A binder for this site on bacterial glutaredoxin 2 has to cover nonpolar side chains while accommodating the charges and exposed backbone around them. Leucine, isoleucine and proline offer surface to bury, but nearby lysine, glutamate, arginine and peptide groups need either water or a polar partner. Every structure here is computed, and each change in binding is a prediction rather than a measurement.

The target sequence is: MGSTFLILYSKPGCHLCEGLQEKLTQVNQPKFILEIRDITTREDWFAVYQYEIPVLCQKLQDREKPLPRLSPRASVKQLEQMLQKYLI

The starting design, a 71-residue minibinder, is: QLINPSSNMTPEEKKEKSKEIRKRAKAIIKKFKKLGKGKKLVEELEEILKDEVVAIWAEFYIEDLEEELKQ

This is the structural model for those sequences.
Amino acid sequence: MGSTFLILYSKPGCHLCEGLQEKLTQVNQPKFILEIRDITTREDWFAVYQYEIPVLCQKLQDREKPLPRLSPRASVKQLEQMLQKYLI
Amino acid sequence: QLINPSSNMTPEEKKEKSKEIRKRAKAIIKKFKKLGKGKKLVEELEEILKDEVVAIWAEFYIEDLEEELKQ
């Protein structure tokens, strides 16, 4: 049974990014490995994501699947439900 | 709850959307300050507006404040 990999596109000083990251640390199920990507360190990430961060994607072998946005006020339980519904 | 998949908009289109969202946010902030309501939500929205790159997320707060007006 393989691991689930998530990518969070973020940048330093992004309060919404910090909030989502904190909620992700509180998720019990599903289990996943989280990679944080600072968009200020790569021009290709900055070009794509600069007006949209935080962006949460599932990393698959051949692509990155963007996950739906939840309200910044959504609970950890709502985040768990979204992940359970949309992760492949 | 509002769920938006990643957009295929150009960077210029994203920038223009951000400007429109900021205009809407400023308007609803002014309204709620006049009413003396929603202080915590207004403060959180004001913090979001300080960062140019995250304005698209302000829509969630704008919608929350608009819902409070129905009460």
């Amino acid at each position: 049974m393989g691991s689930t990999f998530l990518i969070l596109y973020s940048k330093p000083g992004c309060h919404l990014c910090e909030g989502l990251q904190e909620k992700l640390t509180q998720v019990n199920q599903p289990k996943f490995i989280l990679e944080i990507r600072d968009i200020t360190t790569r021009e290709d990430w900055f070009a794509v994501y600069q007006y949209e961060i935080p962006v949460l994607c599932q990393k698959l072998q051949d692509r990155e699947k963007p996950l739906p946005r939840l309200s910044p006020r959504a609970s950890v339980k709502q985040l768990e439900q979204m992940l359970q519904k949309y992760l492949i | 709850q509002l769920i938006n998949p990643s957009s295929n908009m150009t960077p210029e289109e994203k920038k223009e959307k951000s400007k429109e969202i900021r205009k809407r946010a400023k308007a609803i902030i002014k309204k709620f300050k006049k009413l003396g309501k929603g202080k915590k939500l207004v403060e959180e929205l004001e913090e979001i507006l300080k960062d140019e790159v995250v304005a698209i997320w302000a829509e969630f707060y704008i919608e929350d404040l608009e819902e409070e007006l129905k009460q």

In the starting complex, binder helix 3 lays W57, F60 and Y61 across a target surface that includes L16, I53, P54 and the loop from R69 to R73. Binder helix 1 meets target Y51 and E52, while helix 2 reaches target L16 and R73. The start serves as the best design so far until a variant improves on it.

The first design combines K15->L and Y61->R. Its predicted affinity, set against the start, comes out far behind. Binder K15 originally rests on target Y51, and binder Y61 on target P72 and R73. The variant cannot be placed reliably, so its contacts are unknown. An arginine facing target R73 could be repelled, but the effects of the two edits cannot be separated.

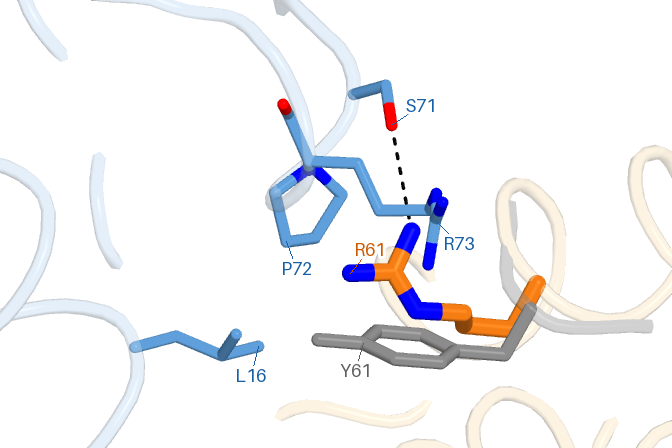
Y61->R is shown with the old side chain in gray, the new one in orange, and target L16, S71, P72 and R73 in blue. In every panel, a dashed line is a polar contact in that particular model; the text counts only contacts that most of the models share.

With D51->W and F60->T, predicted affinity is sharply down. Binder D51 only grazes target K11 and G13, whereas binder F60 covers the target loop from R69 to P72. No dependable arrangement emerges for the variant. Replacing a broad ring with small, polar threonine is the likelier cause, though the bulky tryptophan may contribute.

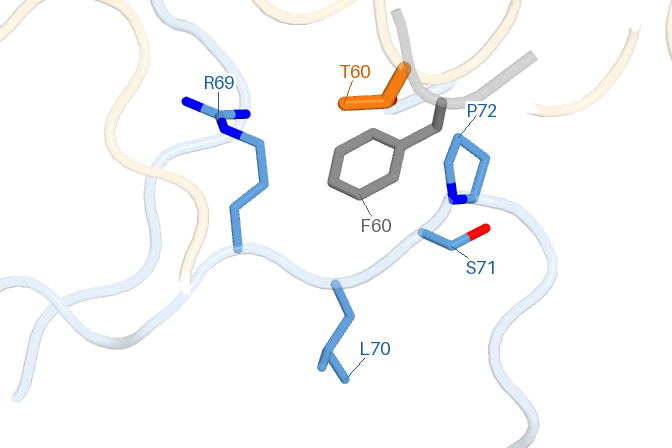
F60->T is shown beside target R69, L70, S71 and P72.

I3->L seems to leave predicted affinity intact. In the binder's N-terminal loop, I3 brushes target P68 and R69, while L3 forms a hydrogen bond between its backbone and that of R69. Other contacts appear too, including binder L2 against target Y86. These additions bring no clear benefit, and the edit is not kept.

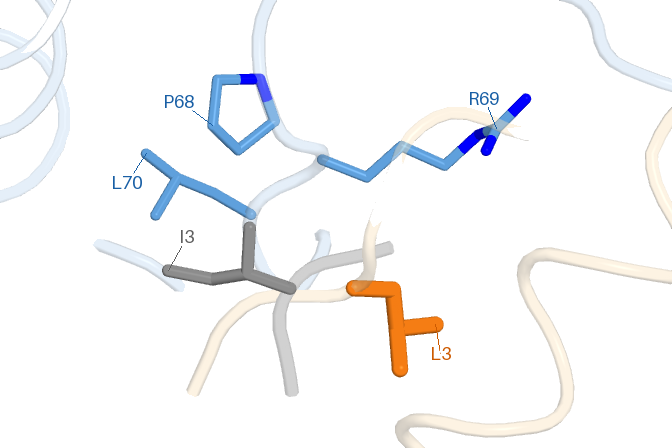
I3->L is shown beside target P68, R69 and L70.

The computed affinity of the Q1->N, I3->Q and S7->N variant comes out even with the best design so far. Binder position 1 loses its faint touch on target L70 and S71, position 3 shifts to graze target P66, and position 7 still has no lasting partner. These loop side chains appear to contribute little.

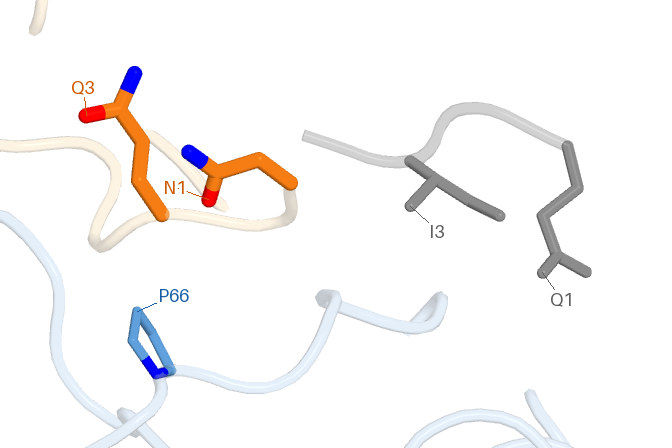
I3->Q and Q1->N are shown near target P66, with the old binder laid onto the new pose.

For N4->D, predicted affinity is flat. Binder N4 makes a backbone hydrogen bond to target R69, which the aspartate only skims. A negative charge near arginine might look attractive, but no salt bridge forms in the model.

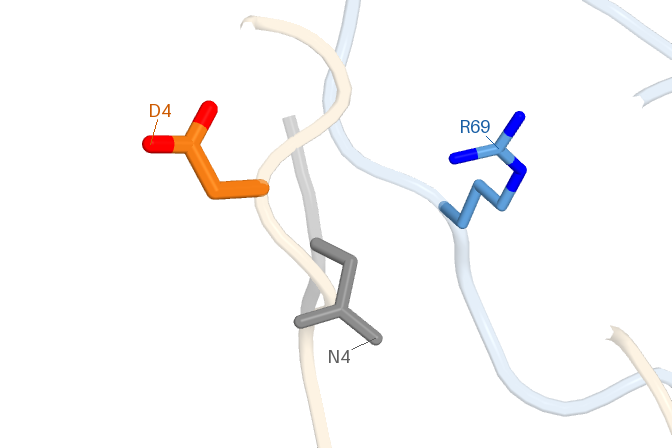
N4->D is shown beside target R69.

V53->G seems to enhance predicted affinity greatly. In the loop before binder helix 3, valine lies against target K11 and I53. Glycine instead pairs its backbone with that of target E52 and I53. Removing the side chain probably lets the main chains approach closely enough to hydrogen-bond. Elsewhere, binder L2 and P5 gain contact with target Y86 and P68, while binder K14 leaves target Y51. This becomes the best design so far, and G53 is carried forward.

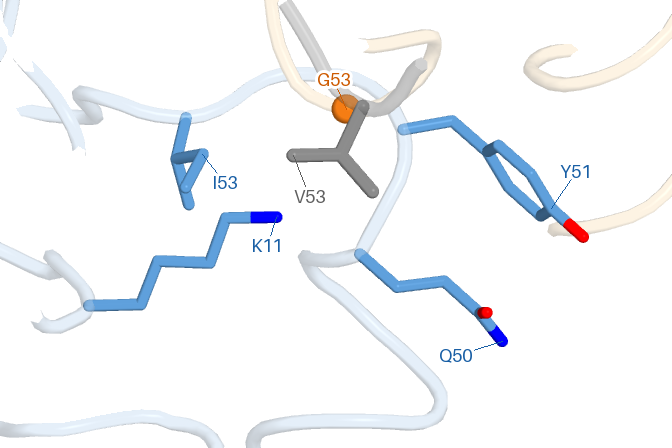
V53->G is shown among target K11, Q50, Y51 and I53.

The modelled affinity of the I48->K, F60->L and D64->N variant, set against that glycine design, comes out far behind. Beforehand, binder I48 sits on target L16, binder F60 covers the target's R69 loop, and binder D64 pairs with target R73. The new complex is too uncertain to interpret. A charge beside leucine, a missing ring and a neutralized salt bridge could each be costly.

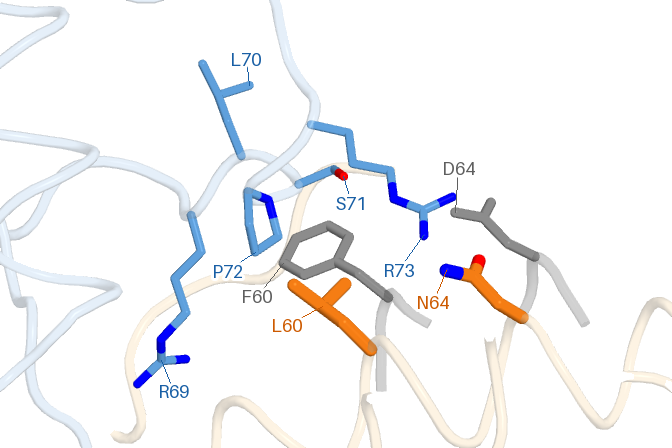
F60->L and D64->N are shown along target R69 to R73.

With binder edits E52->K, G53->M and F60->V, predicted affinity is down. Lysine loosens the binder loop's contact with target Y51. Methionine retains the backbone pairing and adds packing against target K11, F46, Q50 and I53, so that pairing does not require glycine. Valine reaches target S71 and P72 but gives up R69 and L70, and binder D64 loses its salt bridge. The losses may outweigh what methionine adds.

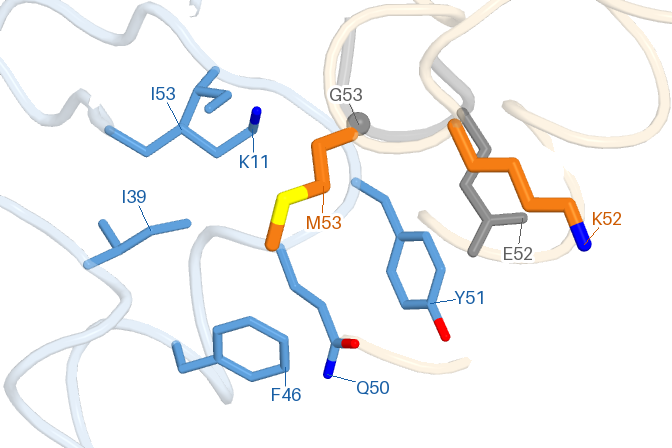
G53->M and E52->K are shown near target K11, F46, Q50, Y51 and I53.

Together, K14->F, K15->V and F60->S seem to diminish predicted affinity severely. Binder K14 forms a salt bridge with target E52 and a hydrogen bond to the backbone of target V48, and a phenylalanine side chain can do neither. The other edits shrink the side chains that cover target Y51 and the R69 loop. With no trustworthy placement for the variant, these remain possible explanations.

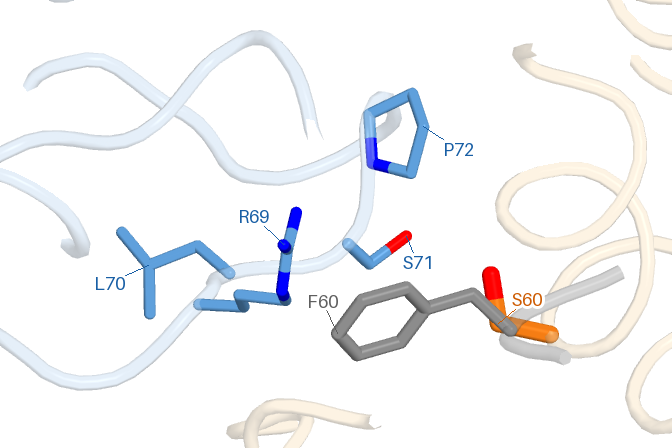
F60->S is shown beside target R69, L70, S71 and P72.

The expected affinity of the P5->A, S6->R and D64->A variant comes out behind the best design so far. Binder A5 loses proline's fit against target P66, L67 and P68, and binder L2 also loses its packing, suggesting that the rigid proline helps seat this loop. Binder R6 replaces a hydrogen bond to target E52 with a salt bridge but approaches the like charge of target R69. Binder A64 gives up the salt bridge to target R73.

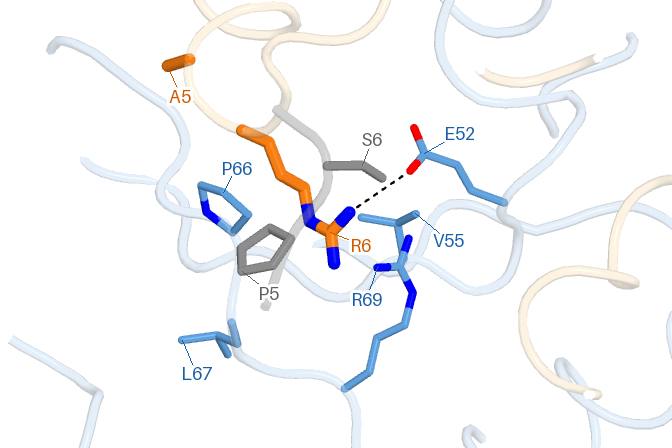
S6->R and P5->A are shown near target E52, P66, L67 and R69, with the old binder laid onto the new pose.

For W57->Q, computed affinity is down. The tryptophan contacts target L16, I53, P54, R69 and P72 and hydrogen-bonds to the backbone of target E52 and I53. Glutamine still reaches L16, P54 and P72 but loses the rest. Because this edit stands alone, it suggests that a large ring fills this mostly nonpolar space better than a flexible amide does.

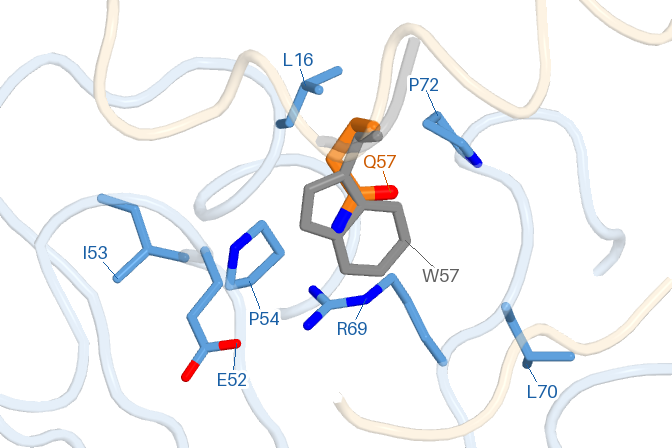
W57->Q is shown among target L16, I53, P54, R69 and P72.

L2->Y, I56->M and F60->L seem to diminish modelled affinity greatly. Binder Y2 abandons leucine's place on target P68, L70 and Y86. In helix 3, M56 keeps contact with target E52 and adds packing and a backbone hydrogen bond with target Y51. However, L60 merely skims the loop that phenylalanine covers, and binder Y61 loses target R73. Every design replacing F60 has fallen behind, although always with other edits present.

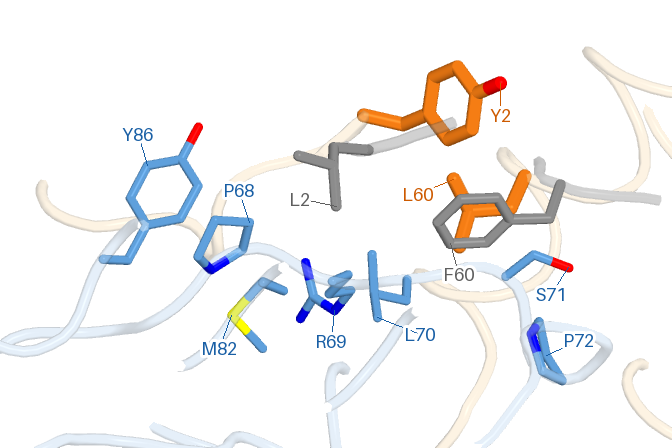
L2->Y and F60->L are shown near target P68 to P72, M82 and Y86.

The predicted affinity of the Q1->N variant comes out even with the best design so far. Both amides make only glancing contact with target R69, L70 and S71, so shortening the binder's first side chain probably changes little.

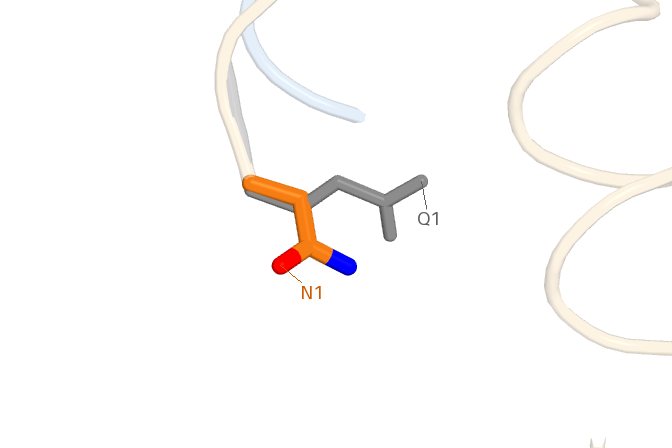
Q1->N is shown with no target residue close enough to be drawn.

With W57->Y and D64->H, predicted affinity is up. Tyrosine covers the same target residues as tryptophan, but its hydrogen bonding goes to the backbone of target P54 instead of E52 and I53. Histidine loses the salt bridge to target R73 and finds no stable partner. An aromatic ring with a differently placed donor plausibly explains the gain, though neither edit is tested alone. Both pass into the new best design so far.

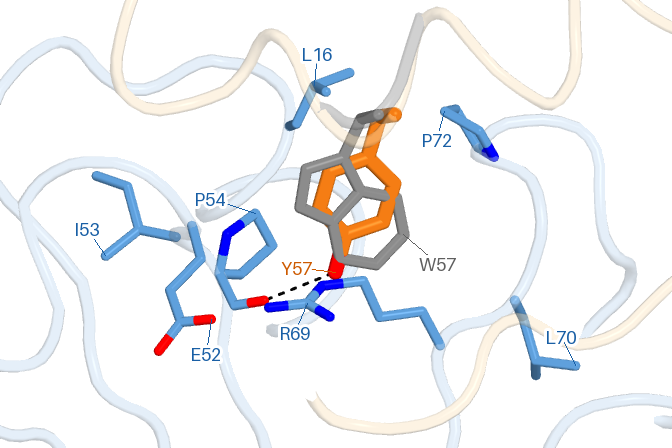
W57->Y is shown among target L16, E52, I53, P54, R69 and P72.

The binder edit E52->K seems to leave expected affinity intact. Glutamate lies against target Y51, which lysine hardly reaches. Neither that contact nor the negative charge appears essential here, and the glutamate stays.

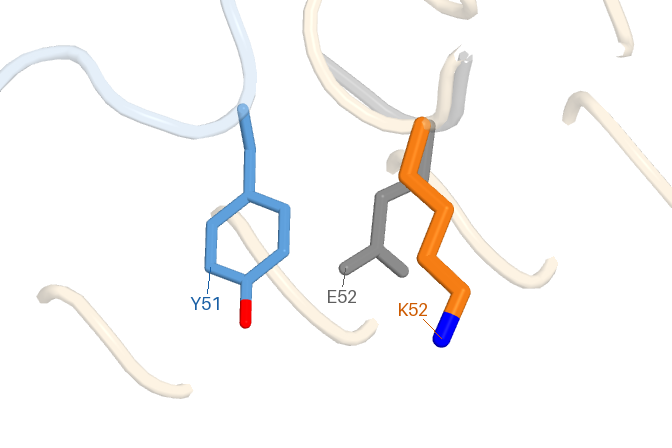
Binder E52->K is shown beside target Y51.

The computed affinity of the K17->R, D51->Q and H64->D variant, set against the best design so far, comes out ahead. In binder helix 1, K17 has no lasting partner, whereas R17 forms a salt bridge with target E52 despite lying near target R69. Binder Q51 trades a salt bridge with target K11 for packing on target H15 and hydrogen bonds to the backbone of H15 and L16. Binder E52 takes over the pairing with K11. Position 64 remains unengaged, so the gain probably arises at 17, 51 or both. All three edits are carried forward.

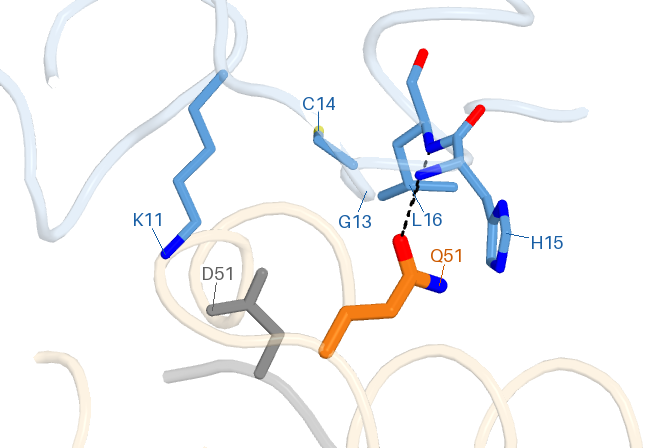
D51->Q is shown beside target K11, G13, C14, H15 and L16.

For G53->E, I56->V and Y61->I, modelled affinity is down. Binder E53 preserves the backbone pairing and adds a salt bridge to target K11, while binder V56 keeps contact with target E52 and R69. Binder I61 reaches target R73 but no longer P72. Binder I48 and Q51 also lose contact with target L16 and H15, respectively. New charge pairs, including binder D64 with target R73, apparently fail to repay the lost packing.

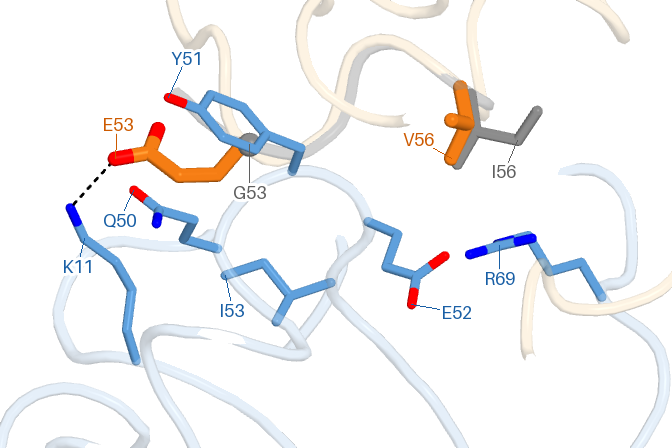
G53->E and I56->V are shown near target K11, Q50, E52, I53 and R69.

K40->G seems to leave predicted affinity unchanged. This lysine in binder helix 2 only brushes target R73, and glycine makes no persistent contact. There is apparently little interaction to lose, and the edit is not kept.

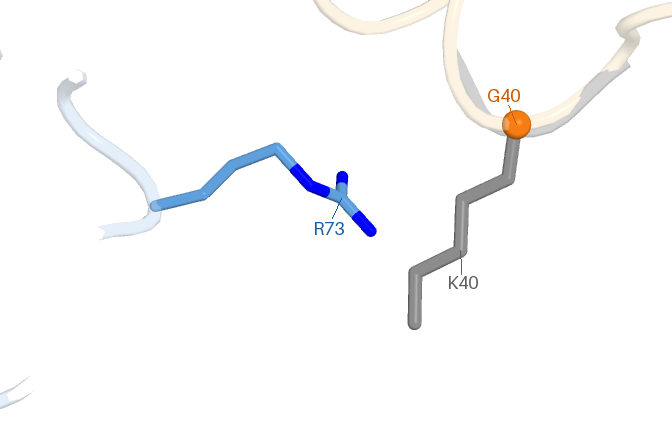
K40->G is shown beside target R73.

The predicted affinity of the variant with binder edits E52->Y and D64->L comes out even with the best design so far. Tyrosine exchanges the salt bridge to target K11 for packing on target K11 and Q50 and a hydrogen bond to Q50. Leucine, replacing an unengaged aspartate, just grazes target R73. The exchanges may roughly balance, and neither edit is kept.

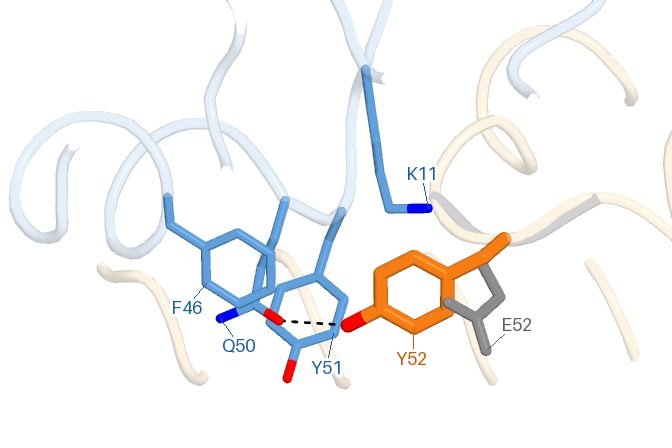
Binder E52->Y is shown beside target K11, F46, Q50 and Y51.

The best design overall carries K17->R, D51->Q, V53->G and W57->Y, with position 64 back at its original aspartate. It is predicted to bind far better than the start, and its interface is modelled with confidence.

Its sequence is: QLINPSSNMTPEEKKERSKEIRKRAKAIIKKFKKLGKGKKLVEELEEILKQEGVAIYAEFYIEDLEEELKQ

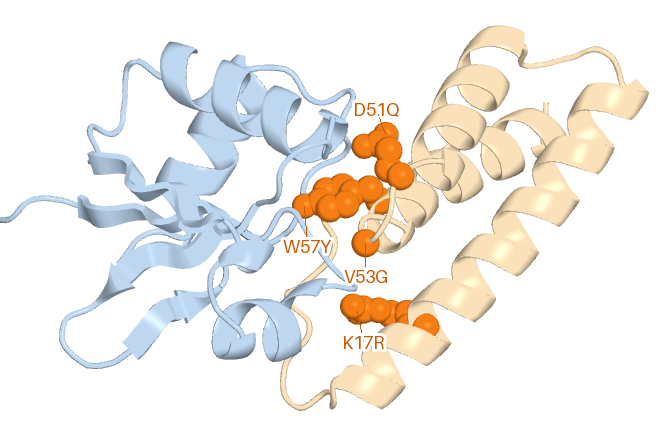
The whole final complex is shown with the target in pale blue, the binder in pale orange, and the side chains that differ from the start as orange spheres.

Against this target, the predictions favor an aromatic face on binder helix 3. Position 57 is best served by a ring with a hydrogen-bond donor, such as tyrosine, which covers target L16, P54, R69 and P72 while bonding to the backbone of P54. Binder F60 lies along target R69 to S71, and binder Y61 covers target P72 and R73. Designs that replace any of these rings with a nonaromatic side chain fare worse, although only at position 57 is that change isolated.

The predictions also favor close contact with the target's exposed backbone. Glycine at binder position 53 pairs with target E52 and I53 and is much preferred to branched valine. Longer side chains keep that pairing but appear only in combinations that fall behind. Glutamine at binder position 51 reaches the backbone of target H15 and L16.

Around this core, the favored design offers K14 and R17 to the negative charge of target E52, and E44 to the positive charge of target R73. Nonpolar binder L2 and P5 cover the surface around target P68, while binder I48 and V54 cover target L16. Binder positions 1, 3, 4, 7, 40 and 52 tolerate the changes tried in the neutral designs, and position 64 need not form a salt bridge. What the predictions discourage is giving up aromatic or nonpolar packing in exchange for extra charge pairs at the rim.